# Mutating a minibinder against an E. coli EAL domain-containing protein

The binder covered a surface of strands, loops and one helix on an EAL domain-containing protein from Escherichia coli, where aromatic and aliphatic side chains lay among polar ones. The binder itself was a helical miniprotein of 64 residues.

Target sequence: MFNDIRGDVTSGSDSLLQAIQKREFKPYIQPIVCASNHKIIGGELLVRWHTSHRGVIYPDSFIDNMEKAGILSELTCSIINEVVVNFDGENKFNGEDFILHVNVAPSLLHNKKFISTCINAAKKNNLSLVLELTEQYFFTVDSKTISTFHCLKESGVQFALDDFGTGYSNLFYKKSFSNTKITITKIYSE

Starting binder: MTNVEKRRIAFKVAEKELGEPWMDLSFSSQIELLRRLDEADEDITEEELEEIVEEVYEKFKDEQ

Modelled complex:
Amino acid sequence: MFNDIRGDVTSGSDSLLQAIQKREFKPYIQPIVCASNHKIIGGELLVRWHTSHRGVIYPDSFIDNMEKAGILSELTCSIINEVVVNFDGENKFNGEDFILHVNVAPSLLHNKKFISTCINAAKKNNLSLVLELTEQYFFTVDSKTISTFHCLKESGVQFALDDFGTGYSNLFYKKSFSNTKITITKIYSE
Amino acid sequence: MTNVEKRRIAFKVAEKELGEPWMDLSFSSQIELLRRLDEADEDITEEELEEIVEEVYEKFKDEQ
Repeated sequence: MFNDIRGDVTSGSDSLLQAIQKREFKPYIQPIVCASNHKIIGGELLVRWHTSHRGVIYPDSFIDNMEKAGILSELTCSIINEVVVNFDGENKFNGEDFILHVNVAPSLLHNKKFISTCINAAKKNNLSLVLELTEQYFFTVDSKTISTFHCLKESGVQFALDDFGTGYSNLFYKKSFSNTKITITKIYSE
Repeated sequence: MTNVEKRRIAFKVAEKELGEPWMDLSFSSQIELLRRLDEADEDITEEELEEIVEEVYEKFKDEQ
């Protein structure tokens, strides 16, 4: 009622929640391969918004709005829960877990629902969960955040730095994650 | 056939024969296809790869 009278609220939190509930946000995979043998070792989880009238919308156009509306955790948890069922069976890749990379907005590391979702996903037999963090987050790492990293690590969740190689994010990352990092080489075949 | 070649051919088949780029197939289709390609022998033929793509698509067509 208010919304129709006051103009355009189609990108507000209520319309975004409805899009989540209608399964308009779809998961996809960018494969990750071993550099030496080119075998599939995992994939990066991608999300696209399939709208009814505007076609497919990519994260750069909606992630910030989701975060400002406080519903990014709802989207991210919904997508993780949808995809992890594909790993309930005995289907391993090359005899190993599928390594699923999820890009994480820093705000989610303080969200209890998200933390619980990650812990539960890490319990799947055929899945290894890696949370990718941006270099910009390292400006805000505090003791609570470090506690969260340890909690997730104890549950089998791993962490990686997205967008390698700024000198000072590398220095800070080593200090915060020195005992948990594995290096994953991404090779995408075109 | 190398692993790179298997994926290139399978993704091309998905786009040309089924009208769907591989990146637009459902998550379940993508995972199943990747797993089948990983299991495939190095001497697999292009015709056998086409059959795999079609089988995966048919298995999950209600999710597309």

Nothing was measured in a laboratory: every structure and every effect below came from computational prediction. Each variant was made from, and compared with, the best design so far, called the template.

1. E50I, in the binder's third helix, was predicted to stabilize the complex and was carried forward. Neither glutamate nor isoleucine held a steady contact with the target. Elsewhere, binder M23 and D24 gained contacts with target Y28, while binder F27 left target F87. Any benefit was presumably indirect, and the contacts did not explain it.

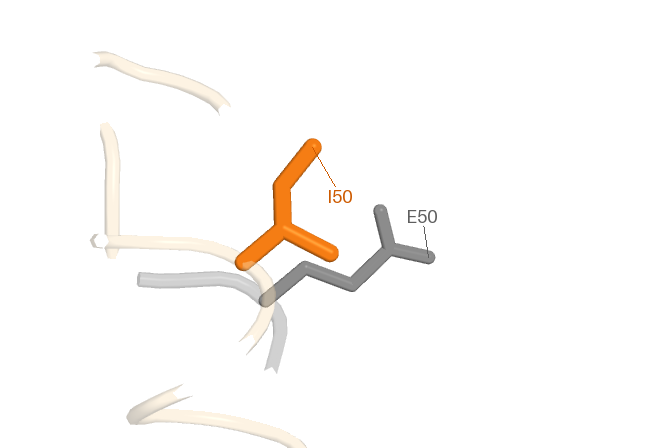
E50I, with no target residue near enough to draw; close-ups show the old side chain in gray, the new in orange and target residues in blue. Dashes in these pictures mark polar contacts in a single prediction; only those that persist from model to model count as bonds in the text.

2. N3F in the first helix and W22Y in the following loop were together predicted to destabilize the complex. Asparagine had hydrogen-bonded to the backbone of target N37 and touched H38, whereas phenylalanine lay against target P31, V33 and I40. Tyrosine exchanged tryptophan's contacts with target I29 and P31 for Y28. Neither mutation could be blamed alone, and both were dropped.

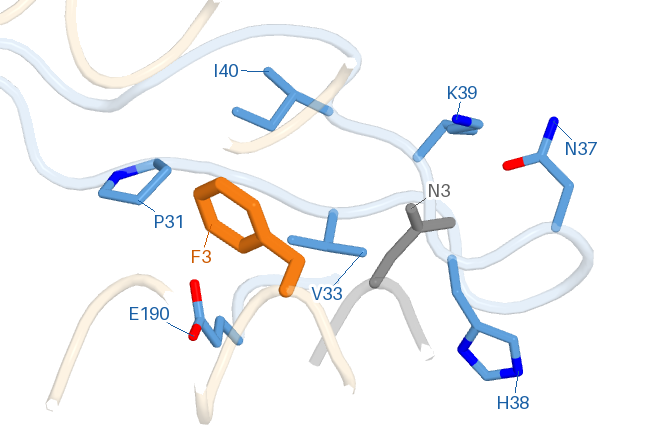
N3F among target P31, V33, N37, H38 and I40.

3. R7I, in the first helix, stabilized the modelled complex and joined the template. Arginine had hydrogen-bonded to the backbone of target H38 and touched I40. Isoleucine nestled among target P31, I40 and I187, and the pose shifted, with binder V4 reaching target V33 and binder N3 taking over the bond to H38. A branched hydrocarbon probably suited this nonpolar patch better than a long, charged side chain.

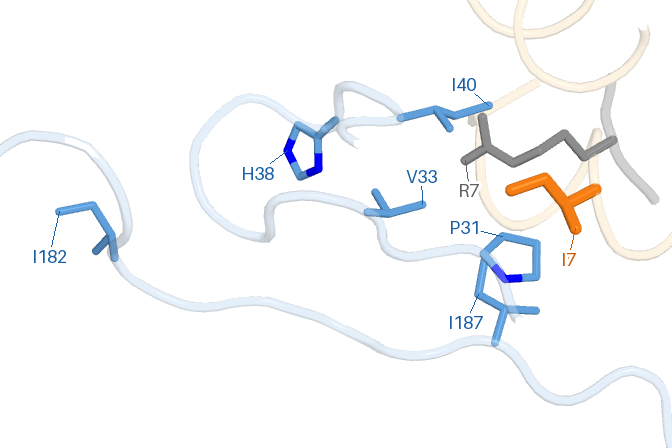
R7I beside target P31, H38, I40 and I187.

4. The loop mutations M23P and I44L were predicted to destabilize the complex strongly. Methionine had rested on target Y28 and R48, but proline only grazed Y28, and binder F27 lost target P27 and Y28. Position 44 made no lasting contact before or after. The loop around position 23 may have been displaced, though either mutation could have been responsible.

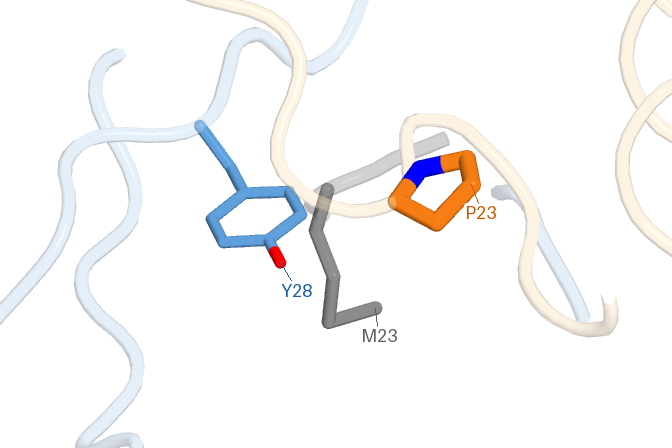
M23P near target Y28, with the old binder laid onto the new pose.

5. Combining N3D and F11Q, both in the first helix, lowered the predicted stability of the complex. Aspartate hydrogen-bonded to the target backbone at I40 instead of H38. Phenylalanine had covered target P31, Y188 and S189, while glutamine scarcely reached P31. Losing the ring's broad surface was a plausible cost, but it was not tested separately.

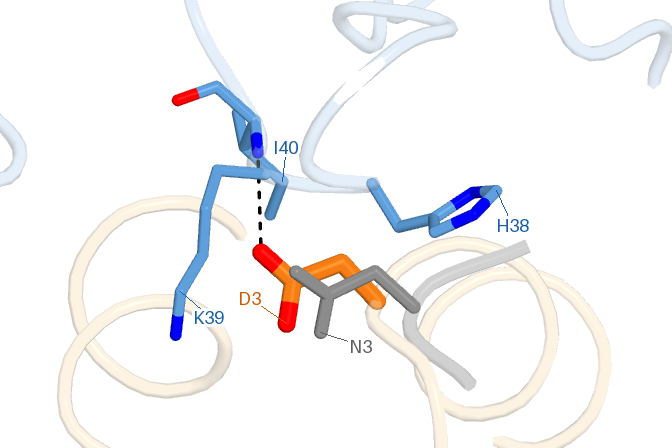
N3D beside target H38, K39 and I40.

6. I7F with M23Q was also predicted to destabilize the complex. Phenylalanine kept target I40 but lost P31 and I187, and binder V4 came away from target V33 and I187. In the loop, glutamine retained methionine's contacts with target Y28 and R48. This pattern suggested, without proving, that the ring fitted poorly where isoleucine had sat.

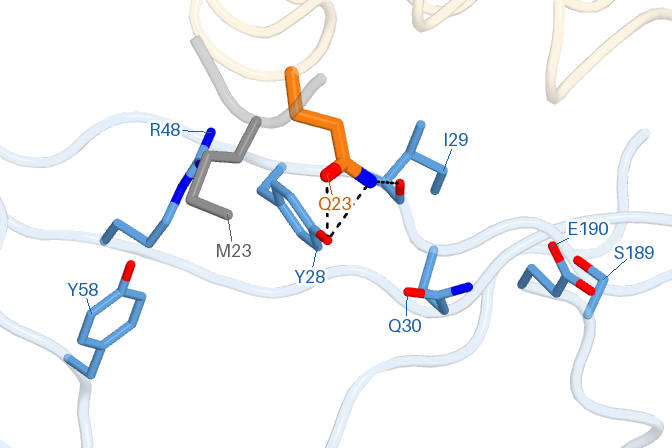
M23Q with target Y28, R48, Y58 and S189.

7. N3F, this time alone, destabilized the computed complex. Phenylalanine kept target I40 and added V33, but its side chain could not replace asparagine's hydrogen bond to the backbone of target H38. Binder I7 also lost target I40, and binder W22 lost its bond to the backbone of target I29. The added bulk apparently disturbed more than it contributed.

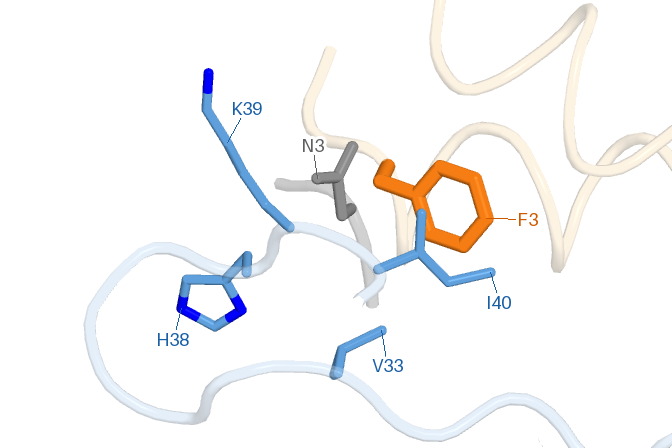
N3F next to target V33, H38, K39 and I40.

8. M23P in the loop and D38N in the second helix were predicted to stabilize the complex, and both entered the template. Here proline kept target Y28 and R48 and added S189. Asparagine gave up aspartate's salt bridge to target K39 and hydrogen bond to N94, yet still touched I40 and N94 and bonded to the I40 backbone. Proline can stiffen a loop, but its poor showing alongside I44L suggested that the accompanying mutation mattered. The credit could not be divided.

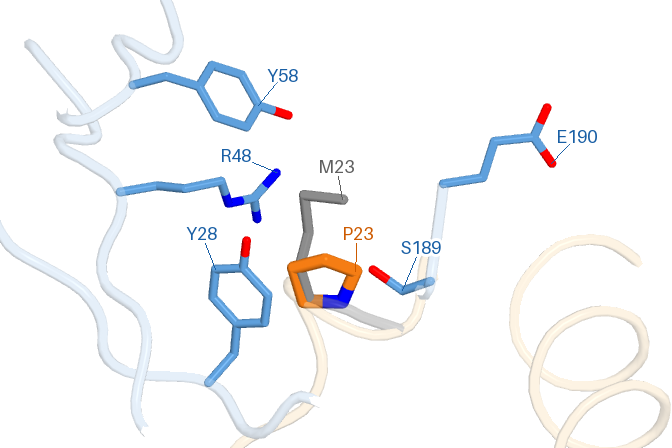
M23P among target Y28, R48, Y58 and S189.

9. I31L, in the second helix, left predicted stability about the same, so the template kept isoleucine. Leucine preserved the contacts with target F87 and F98 and added N86 and F93. This aromatic cluster seemed to accept either aliphatic shape, and touching more residues brought no evident gain.

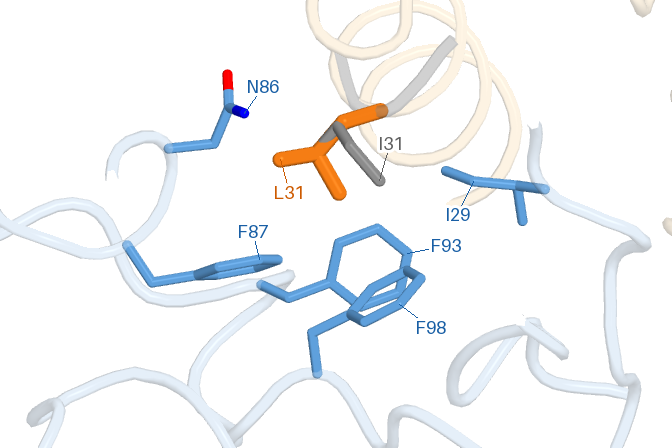
I31L facing target N86, F87, F93 and F98.

10. For N38E, the prediction was a large destabilization. Glutamate retained asparagine's contacts with target I40 and N94, including the backbone hydrogen bond, and touched K39 without forming a salt bridge. However, binder V4, I7 and F11 all lost target I187. Since the shorter aspartate had been tolerated earlier, extra length seemed a likelier cause than charge alone.

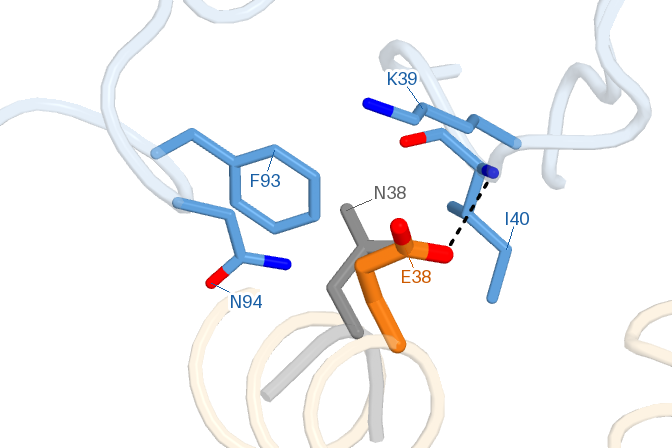
N38E beside target K39, I40, F93 and N94.

11. Q30R, in the second helix, was predicted to destabilize the complex severely. Glutamine had lain against target Y28 and hydrogen-bonded to the backbone of I29. Arginine touched both but lost the bond, and the binder's first helix again lost target I187. A backbone partner has little freedom to move, so the longer side chain probably could not reproduce the amide's geometry.

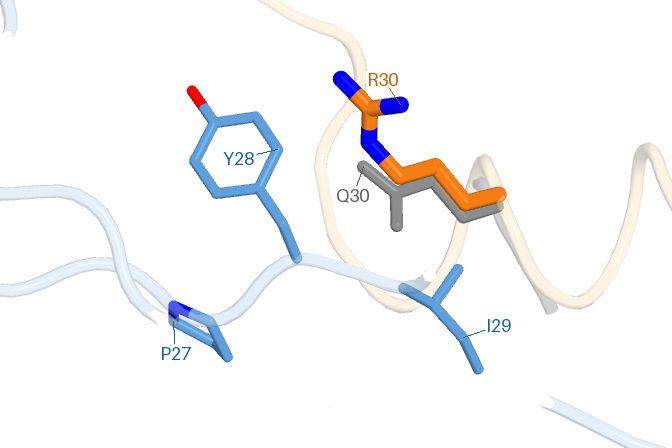
Q30R alongside target P27, Y28 and I29.

12. S28Y, early in the second helix, greatly destabilized the modelled complex. Serine's hydrogen bond to target N86 gave way to simple packing by tyrosine, while binder P23 lost target R48 and binder V4 lost target V33. Both side chains carry a hydroxyl, but tyrosine holds it much farther out, probably too far for this partner.

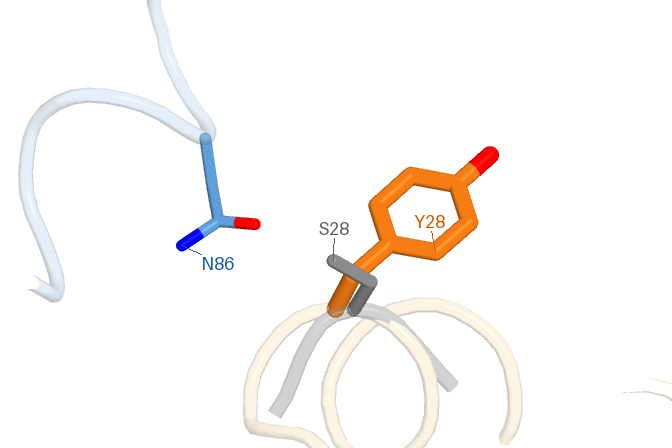
S28Y next to target N86.

13. I31H was predicted to leave the complex far less stable. Histidine kept isoleucine's contacts with target F87 and F98 and added F93, much as leucine had, while binder F27 lost target Y28. The contrast with leucine pointed to chemistry: a polar ring among phenylalanines likely paid for shedding water without finding a hydrogen-bond partner.

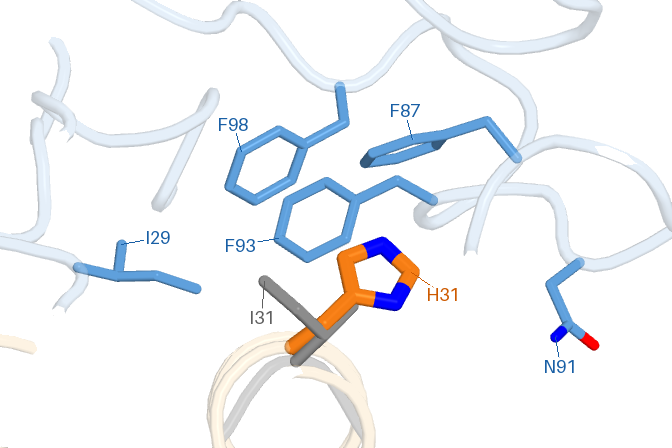
I31H among target F87, F93 and F98.

14. R35A, in the second helix, was roughly neutral in the prediction and was not adopted. Alanine still touched target F93 and added K92, which also formed a salt bridge with binder E32, while binder N38 lost target N94. Arginine's length and charge thus appeared dispensable, although the new salt bridge may have offset a loss.

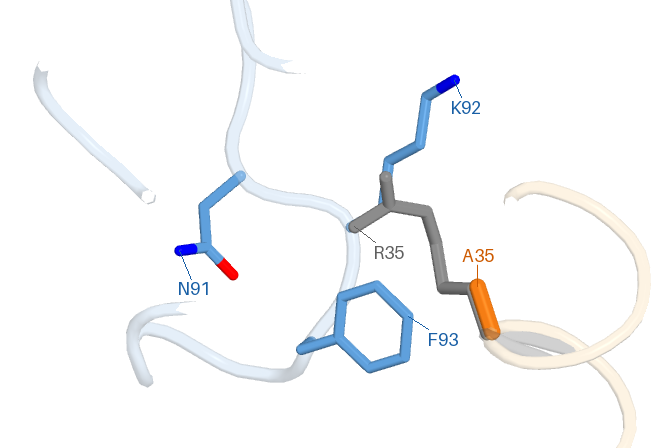
R35A near target N91, K92 and F93.

15. F11Y and P23R together were predicted to destabilize the complex sharply. In the first helix, tyrosine kept target P31 but lost I187 and S189. In the loop, proline's packing on target Y28, R48 and S189 was replaced by a contact with H50 and a hydrogen bond from arginine's backbone to Y28. Binder W22 also lost target I29 and S189. Either site could have accounted for the decline.

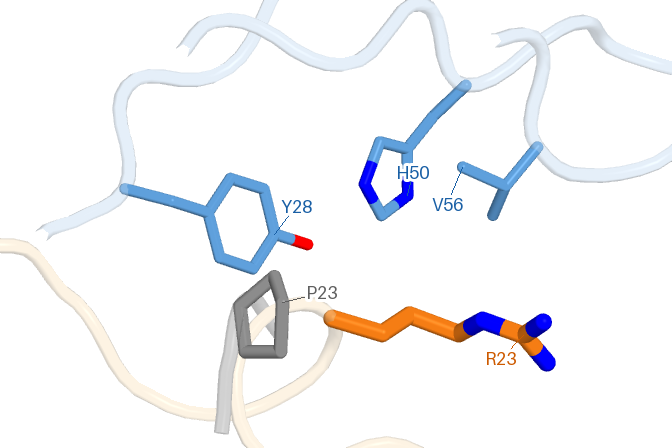
P23R with target Y28, H50 and V56, the old binder laid onto the new pose.

16. Pairing I7V with E39L produced a large predicted destabilization. Valine, one carbon smaller, held target P31 and I40 but no longer reached I187, and binder W22 and P23 lost target S189. Position 39, in the second helix, only brushed target N94 with either side chain. Valine's shorter reach was a reasonable suspect, though an effect of E39L could not be excluded.

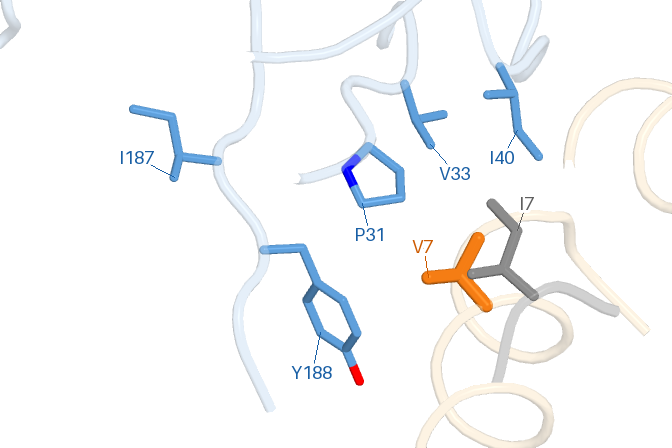
I7V among target P31, V33, I40 and I187.

17. I7K was predicted to destabilize the complex strongly. Lysine touched only target P31, abandoning I40 and I187, and neighbouring binder F11 lost target I187 and S189. As with the original arginine, a flexible, charged side chain seemed a poor match for this hydrophobic patch.

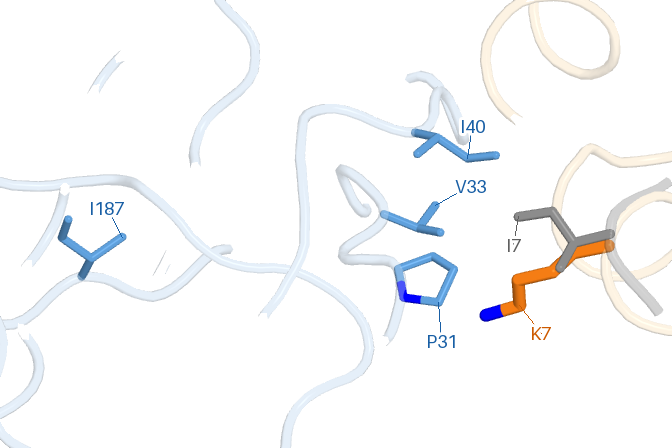
I7K facing target P31, V33, I40 and I187.

The best design overall was variant 8, which carried R7I, M23P, D38N and E50I and was predicted to form a far more stable complex than the starting binder.

Final binder: MTNVEKIRIAFKVAEKELGEPWPDLSFSSQIELLRRLNEADEDITEEELIEIVEEVYEKFKDEQ

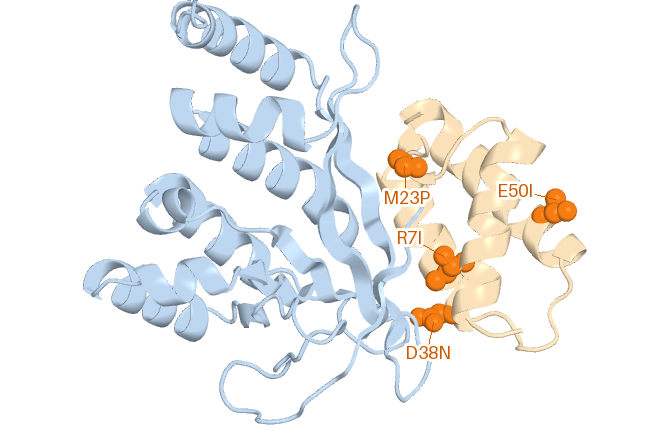
The whole final complex, with the target in pale blue, the binder in pale orange and side chains that differ from the start as orange spheres.

The predictions favored a binder that covered two hydrophobic patches. On the patch formed by target P31, V33, I40 and I187, isoleucine did best at binder position 7, flanked by V4 and F11. Against target F87 and F98, binder position 31 accepted isoleucine or leucine. Binder F27 and L34 added further packing and D24 formed a salt bridge with target R48, although these three were never mutated. In the binder's loop, W22 and P23 lay against target S189, with proline favorable only in combination with D38N.

Around these patches, the predictions favored polar side chains of the proper reach: binder N3, Q30 and N38 bonded to the target backbone at H38, I29 and I40, respectively, and binder S28 bonded to target N86. Binder position 35 tolerated trimming to alanine. The choices to avoid were positive charge at binder position 7, histidine at 31, bulky rings at 3 or 28, and longer, charged replacements for the amides at 30 and 38.